Changing an antibody Fv against ribosomal protein bL33c

The target is large ribosomal subunit protein bL33c from Psilotum nudum: MAKKVKGARVTIHLECIDCNNQQDSGRKLASFSRYTTQKNRYNTPTRLELKKFCPSCSKHTIHIE

The starting antibody Fv is: VH: QVQLQQSGPRLVRPSQTLSLTCAISGDSVSNEVSIWSWIRQSPSRGLEWLGRTFLHNGWLNDYAVSVKSRITVNPDTSRNQFTLQLNSVTPEDTALYYCARAIHYDDLGSQPYPEYWGQGTLVTVSS VL: QSALTQPASVSGSPGQSITISCTGTSSGSIGSNDVNWYQQHPDKAPKVLLYEDSKRASGVSSRFSGSKSGNTASLTISGLQAEDQADYHCSSFSRNLGEVFGGGTKLTVL

Folding the sequences together gives this model.
């Protein structure tokens, strides 16, 4: 049986949690901090949280799947 | 030991494009933790942030609303520098222009601030 | 029209303490955003004194201290010396405006 490496990696999007918490209709779509990356869904089956720089907030924030 | 060396013309005619260059030593313009900014200073406006460029999953630019329609800030990786272009200048654009470098550290909630500044370039916009 | 309001001038005598305020307006946000302070002598670029509201940059005397409460940040200079005569600028971040600077405060040491 071939290794389960193929098809185990999925494309995910990480978005700044602080941007989502600021409910203001003035928020620009292009200012959204969004990282696109891949994860191994068998090694990291739960939602991924990473500390990343958010350009909109101009600070490091939690980004969540 | 980061140093920022500015160059560019000191006199620009109204309606022309102001172009300035900031050469970097001791760092790379493509350093992912570095943010490259232009800030100007005049007696009437004080210090005024104009915009920034930085590498963040591709190159990003943020521009001050007051100049957004006229400004471009570009990195130049081959020469390790970044530039300011300000189109359609008027005498109100007469100012001392600074380039600056900020670092965003990997601490939650950490915000970058302009720490290393170039020497300044006084640009006069006059006929 | 500055998004951060500073007094235009402050004066003090050698050995005294002075405080410079920096208050966010409705469009300028201080709150959870860091406030930084710069010292600027004539014909020189600004030099960072404090960052993250109260942390001293390398080589900055402990005579400089900072605090923040609500939308107002303060720079306190104790034991004033003639060399402290300079312009002082606060800065912070505003999501709507980007990096913002106060109008600056001219400190005169009499």
């Amino acid at each position: 049986m071939a290794k389960k490496v193929k098809g185990a990696r999925v494309t995910i999007h990480l978005e700044c949690i602080d941007c989502n918490n600021q409910q203001d209709s003035g928020r620009k779509l292009a200012s959204f901090s969004r990282y696109t990356t891949q994860k191994n869904r068998y090694n990291t089956p739960t939602r991924l949280e990473l500390k990343k720089f958010c350009p909109s907030c101009s600070k490091h924030t939690i980004h969540i799947e | 030991q980061v140093q920022l060396q500015q160059s560019g013309p000191r006199l620009v005619r109204p309606s022309q494009t102001l172009s300035l260059t900031c050469a970097i030593s001791g760092d790379s313009v493509s350093n992912e933790v570095s943010i490259w900014s232009w800030i100007r200073q005049s007696p009437s406006r004080g210090l005024e942030w104009l915009g920034r460029t930085f590498l963040h999953n591709g190159w990003l630019n943020d521009y001050a609303v007051s100049v957004k329609s006229r400004i471009t800030v570009n990195p130049d990786t081959s020469r390790n520098q970044f530039t300011l272009q300000l189109n359609s200048v008027t005498p109100e654009d007469t100012a001392l222009y600074y380039c600056a470098r900020a670092i965003h550290y990997d601490d939650l909630g950490s915000q970058p601030y302009p720490e290393y500044w170039g020497q300044g370039t006084l640009v006069t916009v006059s006929s | 029209q500055s998004a951060l309001t500073q007094p235009a001038s402050v004066s003090g005598s050698p050995g005294q303490s002075i405080t410079i305020s920096c208050t966010g307006t409705s469009s300028g946000s201080i709150g959870s955003n860091d406030v930084n302070w710069y010292q600027q002598h004539p014909d020189k670029a600004p030099k960072v004194l404090l960052y993250e509201d109260s942390k001293r940059a390398s080589g900055v005397s402990s005579r400089f201290s900072g605090s923040k409460s609500g939308n107002t940040a303060s720079l306190t200079i104790s034991g004033l010396q003639a060399e402290d005569q300079a312009d002082y600028h606060c800065s912070s971040f505003s999501r709507n405006l980007g990096e913002v600077f106060g109008g600056g405060t001219k400190l005169t040491v009499l």

Binder residues carry H: or L: for the heavy or light chain and are numbered sequentially along each, rather than by an antibody scheme. Target residues have no prefix. The site includes strand residues Y35, K51, F53 and S58 to H60, the P55 to C57 loop, and a loop and helix spanning G26 to F32. At the start, CDR-H2 covers Y35 and P55, CDR-H3 runs alongside H60, and CDR-L3 rests on S56 to S58.

All structures and effects on binding here are computed predictions, not measurements. Each mutant is compared with the parent sequence, meaning the best design so far.

There is budget only for mutants that improve binding. Does H:N57E qualify? It doesn't; predicted binding is flat. In CDR-H2, the asparagine grazes R34, whereas the longer glutamate lies against Y35. Contacts lost elsewhere, including the L:R95 hydrogen bond to Q22, may offset that gain.

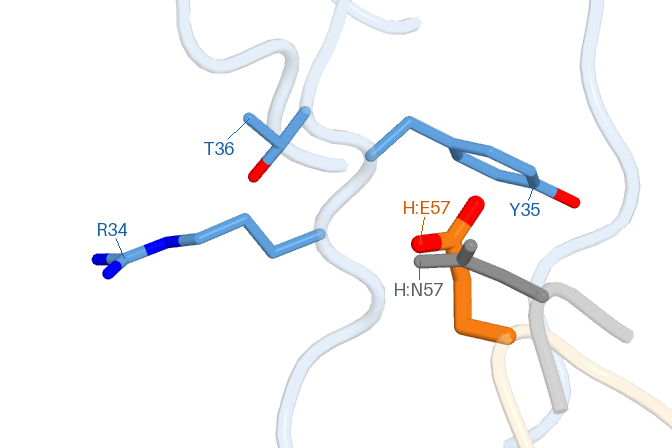
H:N57E beside R34, Y35 and T36, with the old side chain gray, the new one orange and target residues blue. Throughout, dashed lines are the polar contacts of just the one model drawn; a bond that most other predictions lack is treated as absent in the text.

Up, down or flat: how does H:E32G/H:N57E affect binding? Flat, in the prediction. H:E57 again meets Y35, and position H:32 in CDR-H1 has no lasting target contact with either residue. The heavy framework reaches R27, while H:L108 leaves T61 and I62.

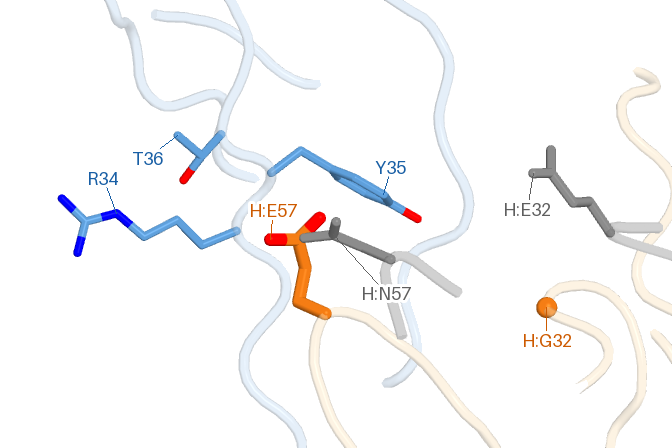
H:E32G/H:N57E, with R34, Y35 and T36 drawn.

Does H:Q111Y make the binder hold the target better? No, it is predicted to bind worse. This CDR-H3 glutamine hydrogen-bonds to the backbone of C57 and S58 and leans on K59. A bulky tyrosine probably cannot reproduce those bonds, though the mutant has no reliable modelled placement to show it.

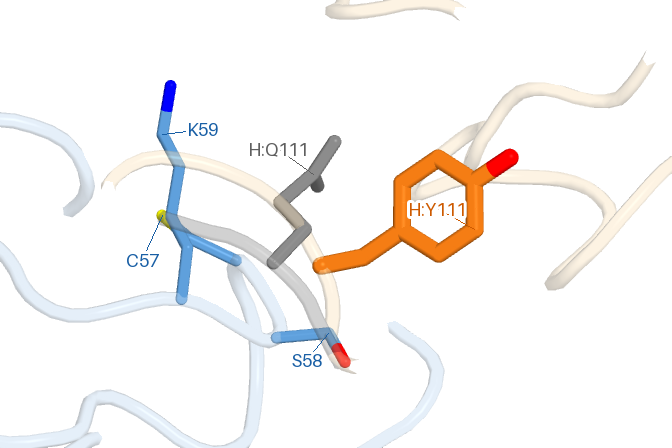
H:Q111Y beside C57, S58 and K59.

True or false: H:D107S/H:L108D/H:P112V/L:S32N would favor binding. False; it is expected to disfavor it. In the parent, H:L108 lies against K51, T61 and I62, and H:P112 against F53, while the other two only skim the target. Losing the rigid proline might loosen CDR-H3, but the mutant's position is uncertain and no single change can be blamed.

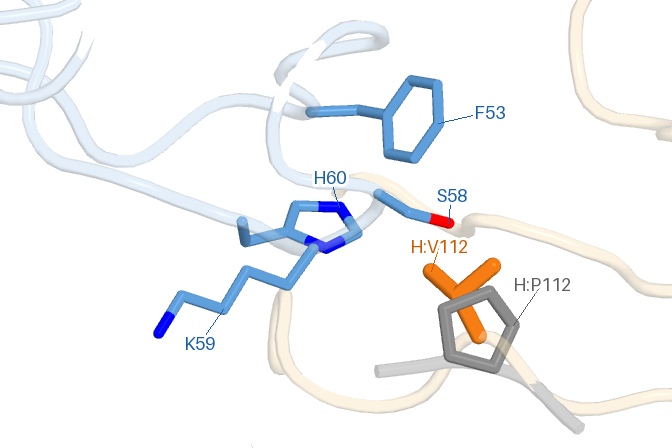
H:P112V with F53, S58, K59 and H60.

Is H:H104M/H:Y105H/L:S32Y/L:N33V a better binder than the parent sequence? No, they are predicted to be on par. Methionine keeps the packing of H:H104 on F53 and H60 without its hydrogen bond, and H:H105 keeps the backbone bond to H60. In CDR-L1, L:Y32 reaches Q23 and L:V33 makes no stable contact. Light-chain gains may balance the packing lost elsewhere on F53 and P55.

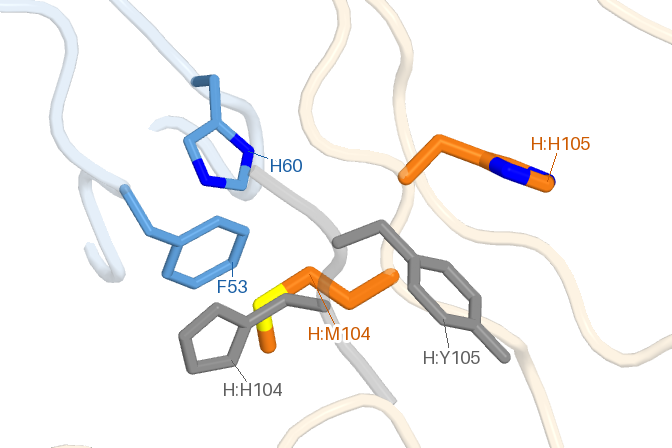
H:H104M/H:Y105H beside F53 and H60.

Is H:L60M a gain, a loss or neutral for binding? Neutral, as modelled. Leucine and methionine both rest on P55 from CDR-H2, suggesting that either hydrophobic side chain can cover the proline ring.

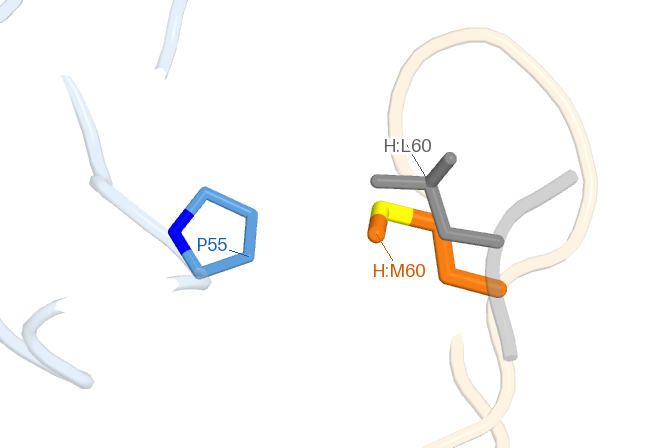
H:L60M beside P55.

Would H:R52Q/H:G109Q earn a place in a budget reserved for improvements? It wouldn't; predicted binding goes down. In the parent, H:R52 hydrogen-bonds to S58 and the P55 backbone, and H:G109 pairs backbone to backbone with H60. Glutamine may be too short at the first position or too restrictive at the second, but no dependable complex emerges to settle it.

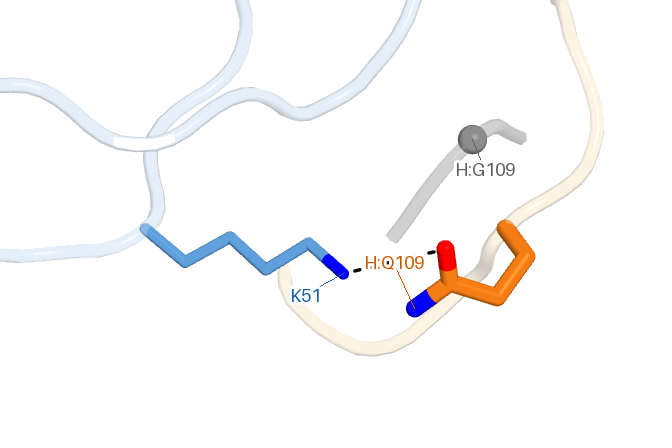
H:G109Q near K51, with the old binder laid onto the new pose.

Does H:R52W/H:H56I/H:H104N/H:L108S send binding up, send it down or leave it flat? Down, by prediction. The changes replace side chains that hydrogen-bond to S58, Y35 and H60, along with the leucine beside K51. The mutant cannot be placed with confidence, plausibly because so much of the interface is altered together.

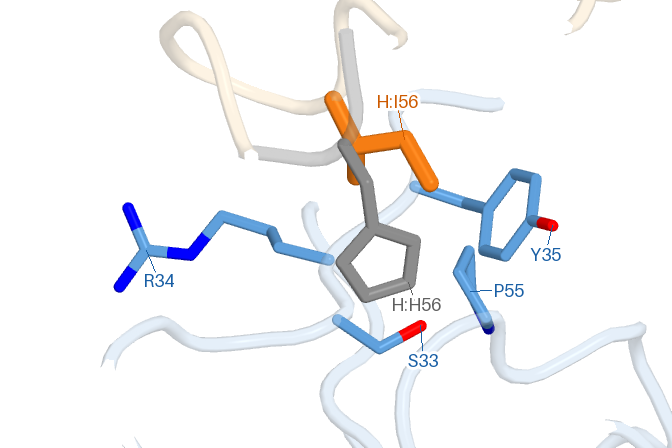
H:H56I with S33, R34, Y35 and P55, the old binder overlaid on the new pose.

A quick question: does H:Y105G improve binding? No, computed binding stays about the same. This CDR-H3 position bonds to H60 through its backbone, which glycine also does, so the tyrosine ring appears dispensable. Elsewhere, H:D62 gains a salt bridge with R27.

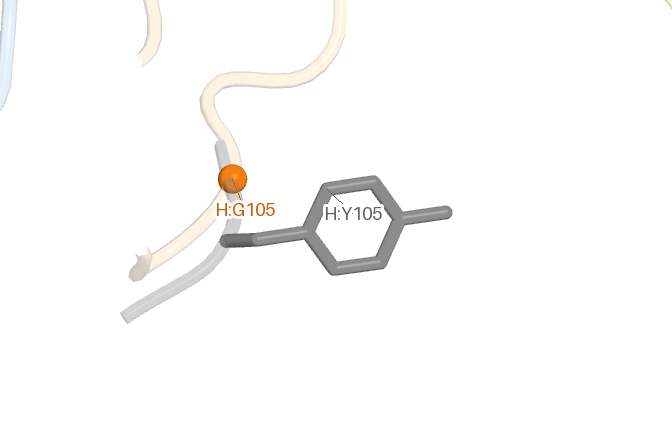
H:Y105G, with no target residue close enough to draw.

True or false: relative to the parent sequence, H:N57E/L:S94D would favor binding. True in the prediction, and this mutant becomes the parent. H:E57 trades a glancing contact with R34 for packing on Y35, but that change alone is neutral. The difference therefore points to L:S94D in CDR-L3, by itself or with the glutamate. Neither residue at L:94 holds a steady target contact, so the contacts do not explain the gain.

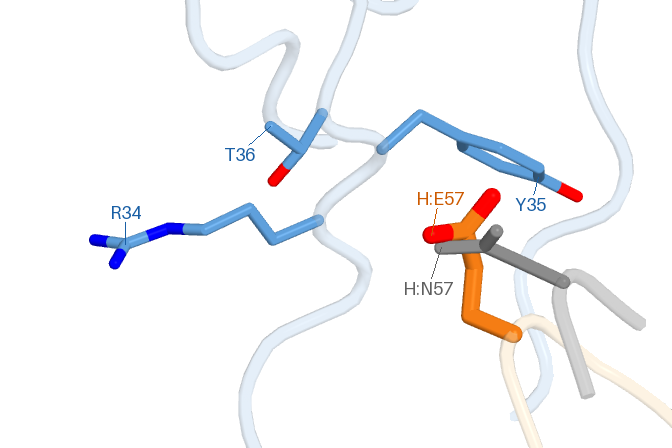
H:N57E with R34, Y35 and T36.

Is the H:F54L version a better binder than this new parent? Yes, it is predicted to be better, and the change is carried forward. In CDR-H2, phenylalanine lies on P55, whereas leucine settles against F53, and H:E57 gains a hydrogen bond to the T36 backbone. The smaller hydrophobic side chain may let the loop sit more snugly on the target's strands.

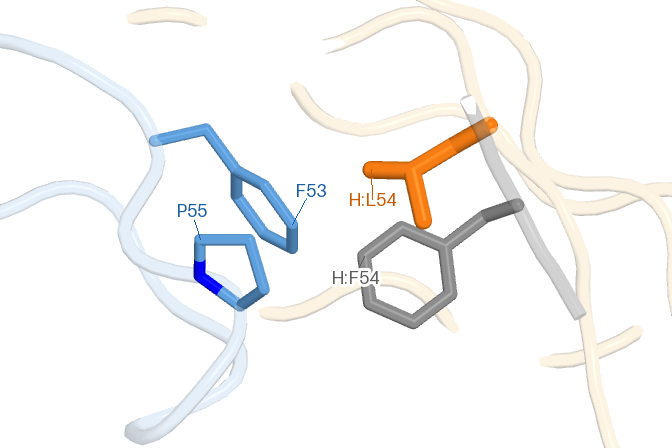
H:F54L beside F53 and P55.

Gain, loss or neutral: which describes H:L108T/H:S110G? Neutral for predicted binding, so the parent stays. Threonine gives up the leucine's packing on K51, T61 and I62 and only brushes H60, while glycine loses the serine's backbone bond to H60. New packing on R27 and P55 may compensate.

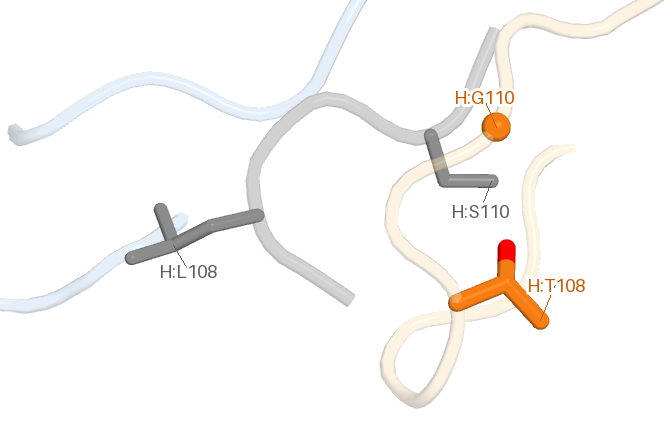
H:L108T/H:S110G, with the old binder laid onto the new pose and no target residue near enough to draw.

If only improved binders are worth making, does H:L108E/L:R95D qualify? It doesn't; modelled binding goes down. H:E108 forms a salt bridge with K51 but leaves T61 and I62. In CDR-L3, reversing the charge exchanges the arginine's salt bridge with D24 for a backbone bond to R27. That exchange may be costly, although the two changes are not tested separately.

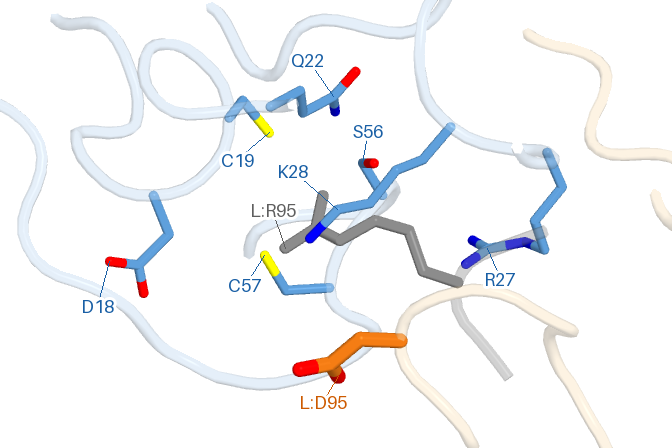
L:R95D among D18, C19, Q22, R27, K28, S56 and C57.

Up, down or flat: what does H:E32G/H:I103Y/H:L108D/L:S32Y do to binding? Up, as predicted, and all four changes join the parent sequence. H:D108 replaces hydrophobic packing with a salt bridge to K51, while H:G109 and H:S110 lose their backbone bonds to H60. Positions H:32 and H:103 have no lasting target contact before or after, and L:32 still only grazes K59. Charge pairing is a tempting explanation, but an acid at H:108 also appears in two poorer mutants, so the credit belongs to the combination.

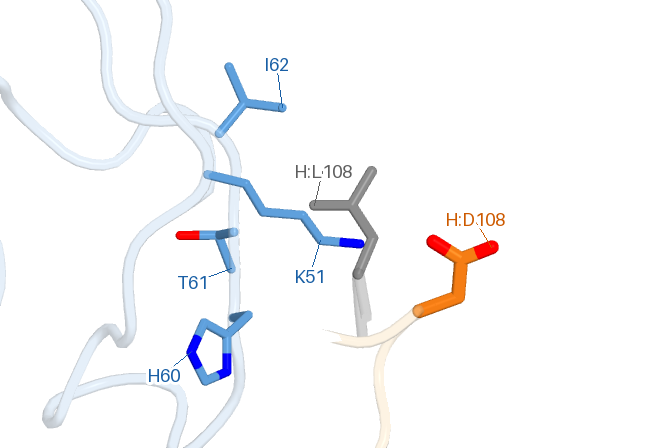
H:L108D with K51, H60, T61 and I62.

Does H:H56F make the Fv bind better? No, it is expected to bind worse. Phenylalanine keeps the CDR-H2 histidine's packing on Y35 and P55 and adds S33, but its ring cannot make the hydrogen bond to Y35. Neighboring H:E57 also loses its hold on T36. This spot seems to suit a ring with polar atoms.

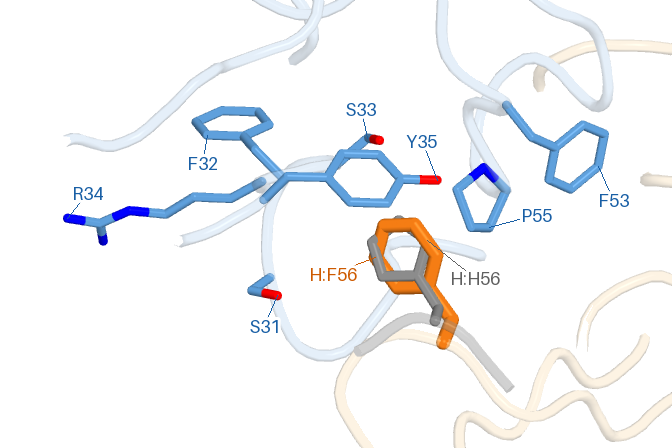
H:H56F with nearby target residues, including S33, Y35, F53 and P55.

True or false: H:E57N/H:Y105P/H:D107S/L:D94S would favor binding. False; predicted binding falls. H:N57 leaves Y35 and T36 for the R34 backbone, and H:S107 loses the backbone bond to K51. H:P105 keeps the bond to H60, and L:S94 gains a backbone bond to R27. Undoing the earlier favorable pair may contribute, but the CDR-H3 changes could matter too.

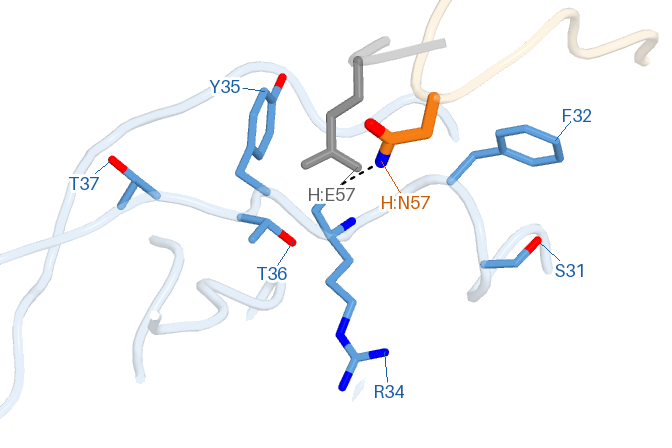
H:E57N with nearby target residues, including R34, Y35 and T36.

Is the H:S110G version a better binder than the parent sequence? No, it is predicted to be poorer. The serine now only skims K59, and glycine makes no stable contact, so direct contacts explain little. Elsewhere, packing by H:E57 on T36 and H:L60 on P55 is lost. The same change is tolerated alongside H:L108T in an earlier parent, so its effect probably depends on the surrounding sequence.

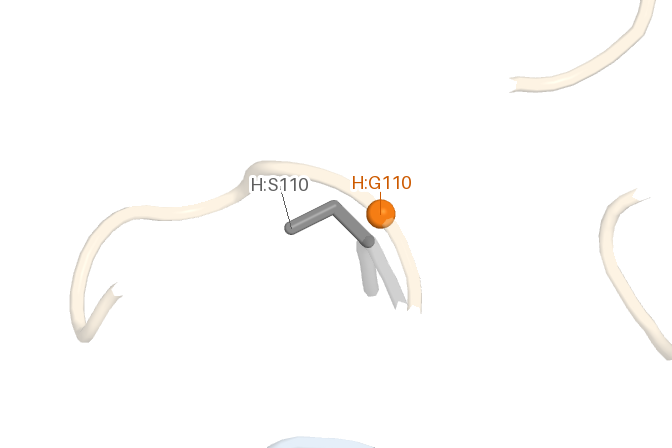
H:S110G, with no target residue close enough to show.

The best design overall carries H:E32G/H:F54L/H:N57E/H:I103Y/H:L108D/L:S32Y/L:S94D. It is predicted to bind far better than the start, with moderate confidence in its modelled interface. Its sequence is: VH: QVQLQQSGPRLVRPSQTLSLTCAISGDSVSNGVSIWSWIRQSPSRGLEWLGRTLLHEGWLNDYAVSVKSRITVNPDTSRNQFTLQLNSVTPEDTALYYCARAYHYDDDGSQPYPEYWGQGTLVTVSS VL: QSALTQPASVSGSPGQSITISCTGTSSGSIGYNDVNWYQQHPDKAPKVLLYEDSKRASGVSSRFSGSKSGNTASLTISGLQAEDQADYHCSSFDRNLGEVFGGGTKLTVL

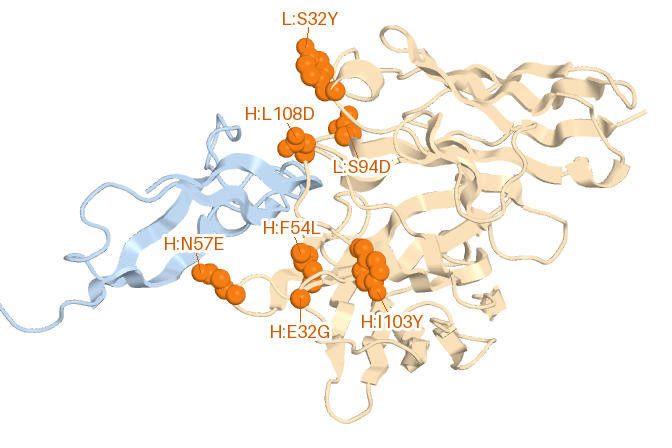
The final complex, with the target pale blue, the binder pale orange and side chains that differ from the start as orange spheres.

Against this target, the predictions favor hydrophobic cover for F53 and P55, surrounded by hydrogen bonds. H:I35, H:L54, H:H104 and H:P112 cover F53, and H:H56 and H:L60 cover P55. Leucine is preferred to phenylalanine at H:54, while methionine is tolerated at H:60. Around that patch, they favor a polar ring at H:56 for Y35, glutamine at H:111 for the C57 and S58 backbone, and probably arginine at H:52 for P55 and S58. H:105 appears to need only its backbone.

Acidic side chains are favored in particular combinations: H:E57 on Y35 and T36 together with L:D94, and H:D108 at K51 with its three companion changes. In the final model, framework H:D62 also pairs with R27, and aromatic L:F93 spans R27 and S56 to S58. The predictions argue against tyrosine at H:111, phenylalanine at H:56 and glycine at H:110 in the final loop. They also suggest caution in replacing H:R52, H:G109, H:P112 or L:R95, though that evidence comes only from mutants with several changes.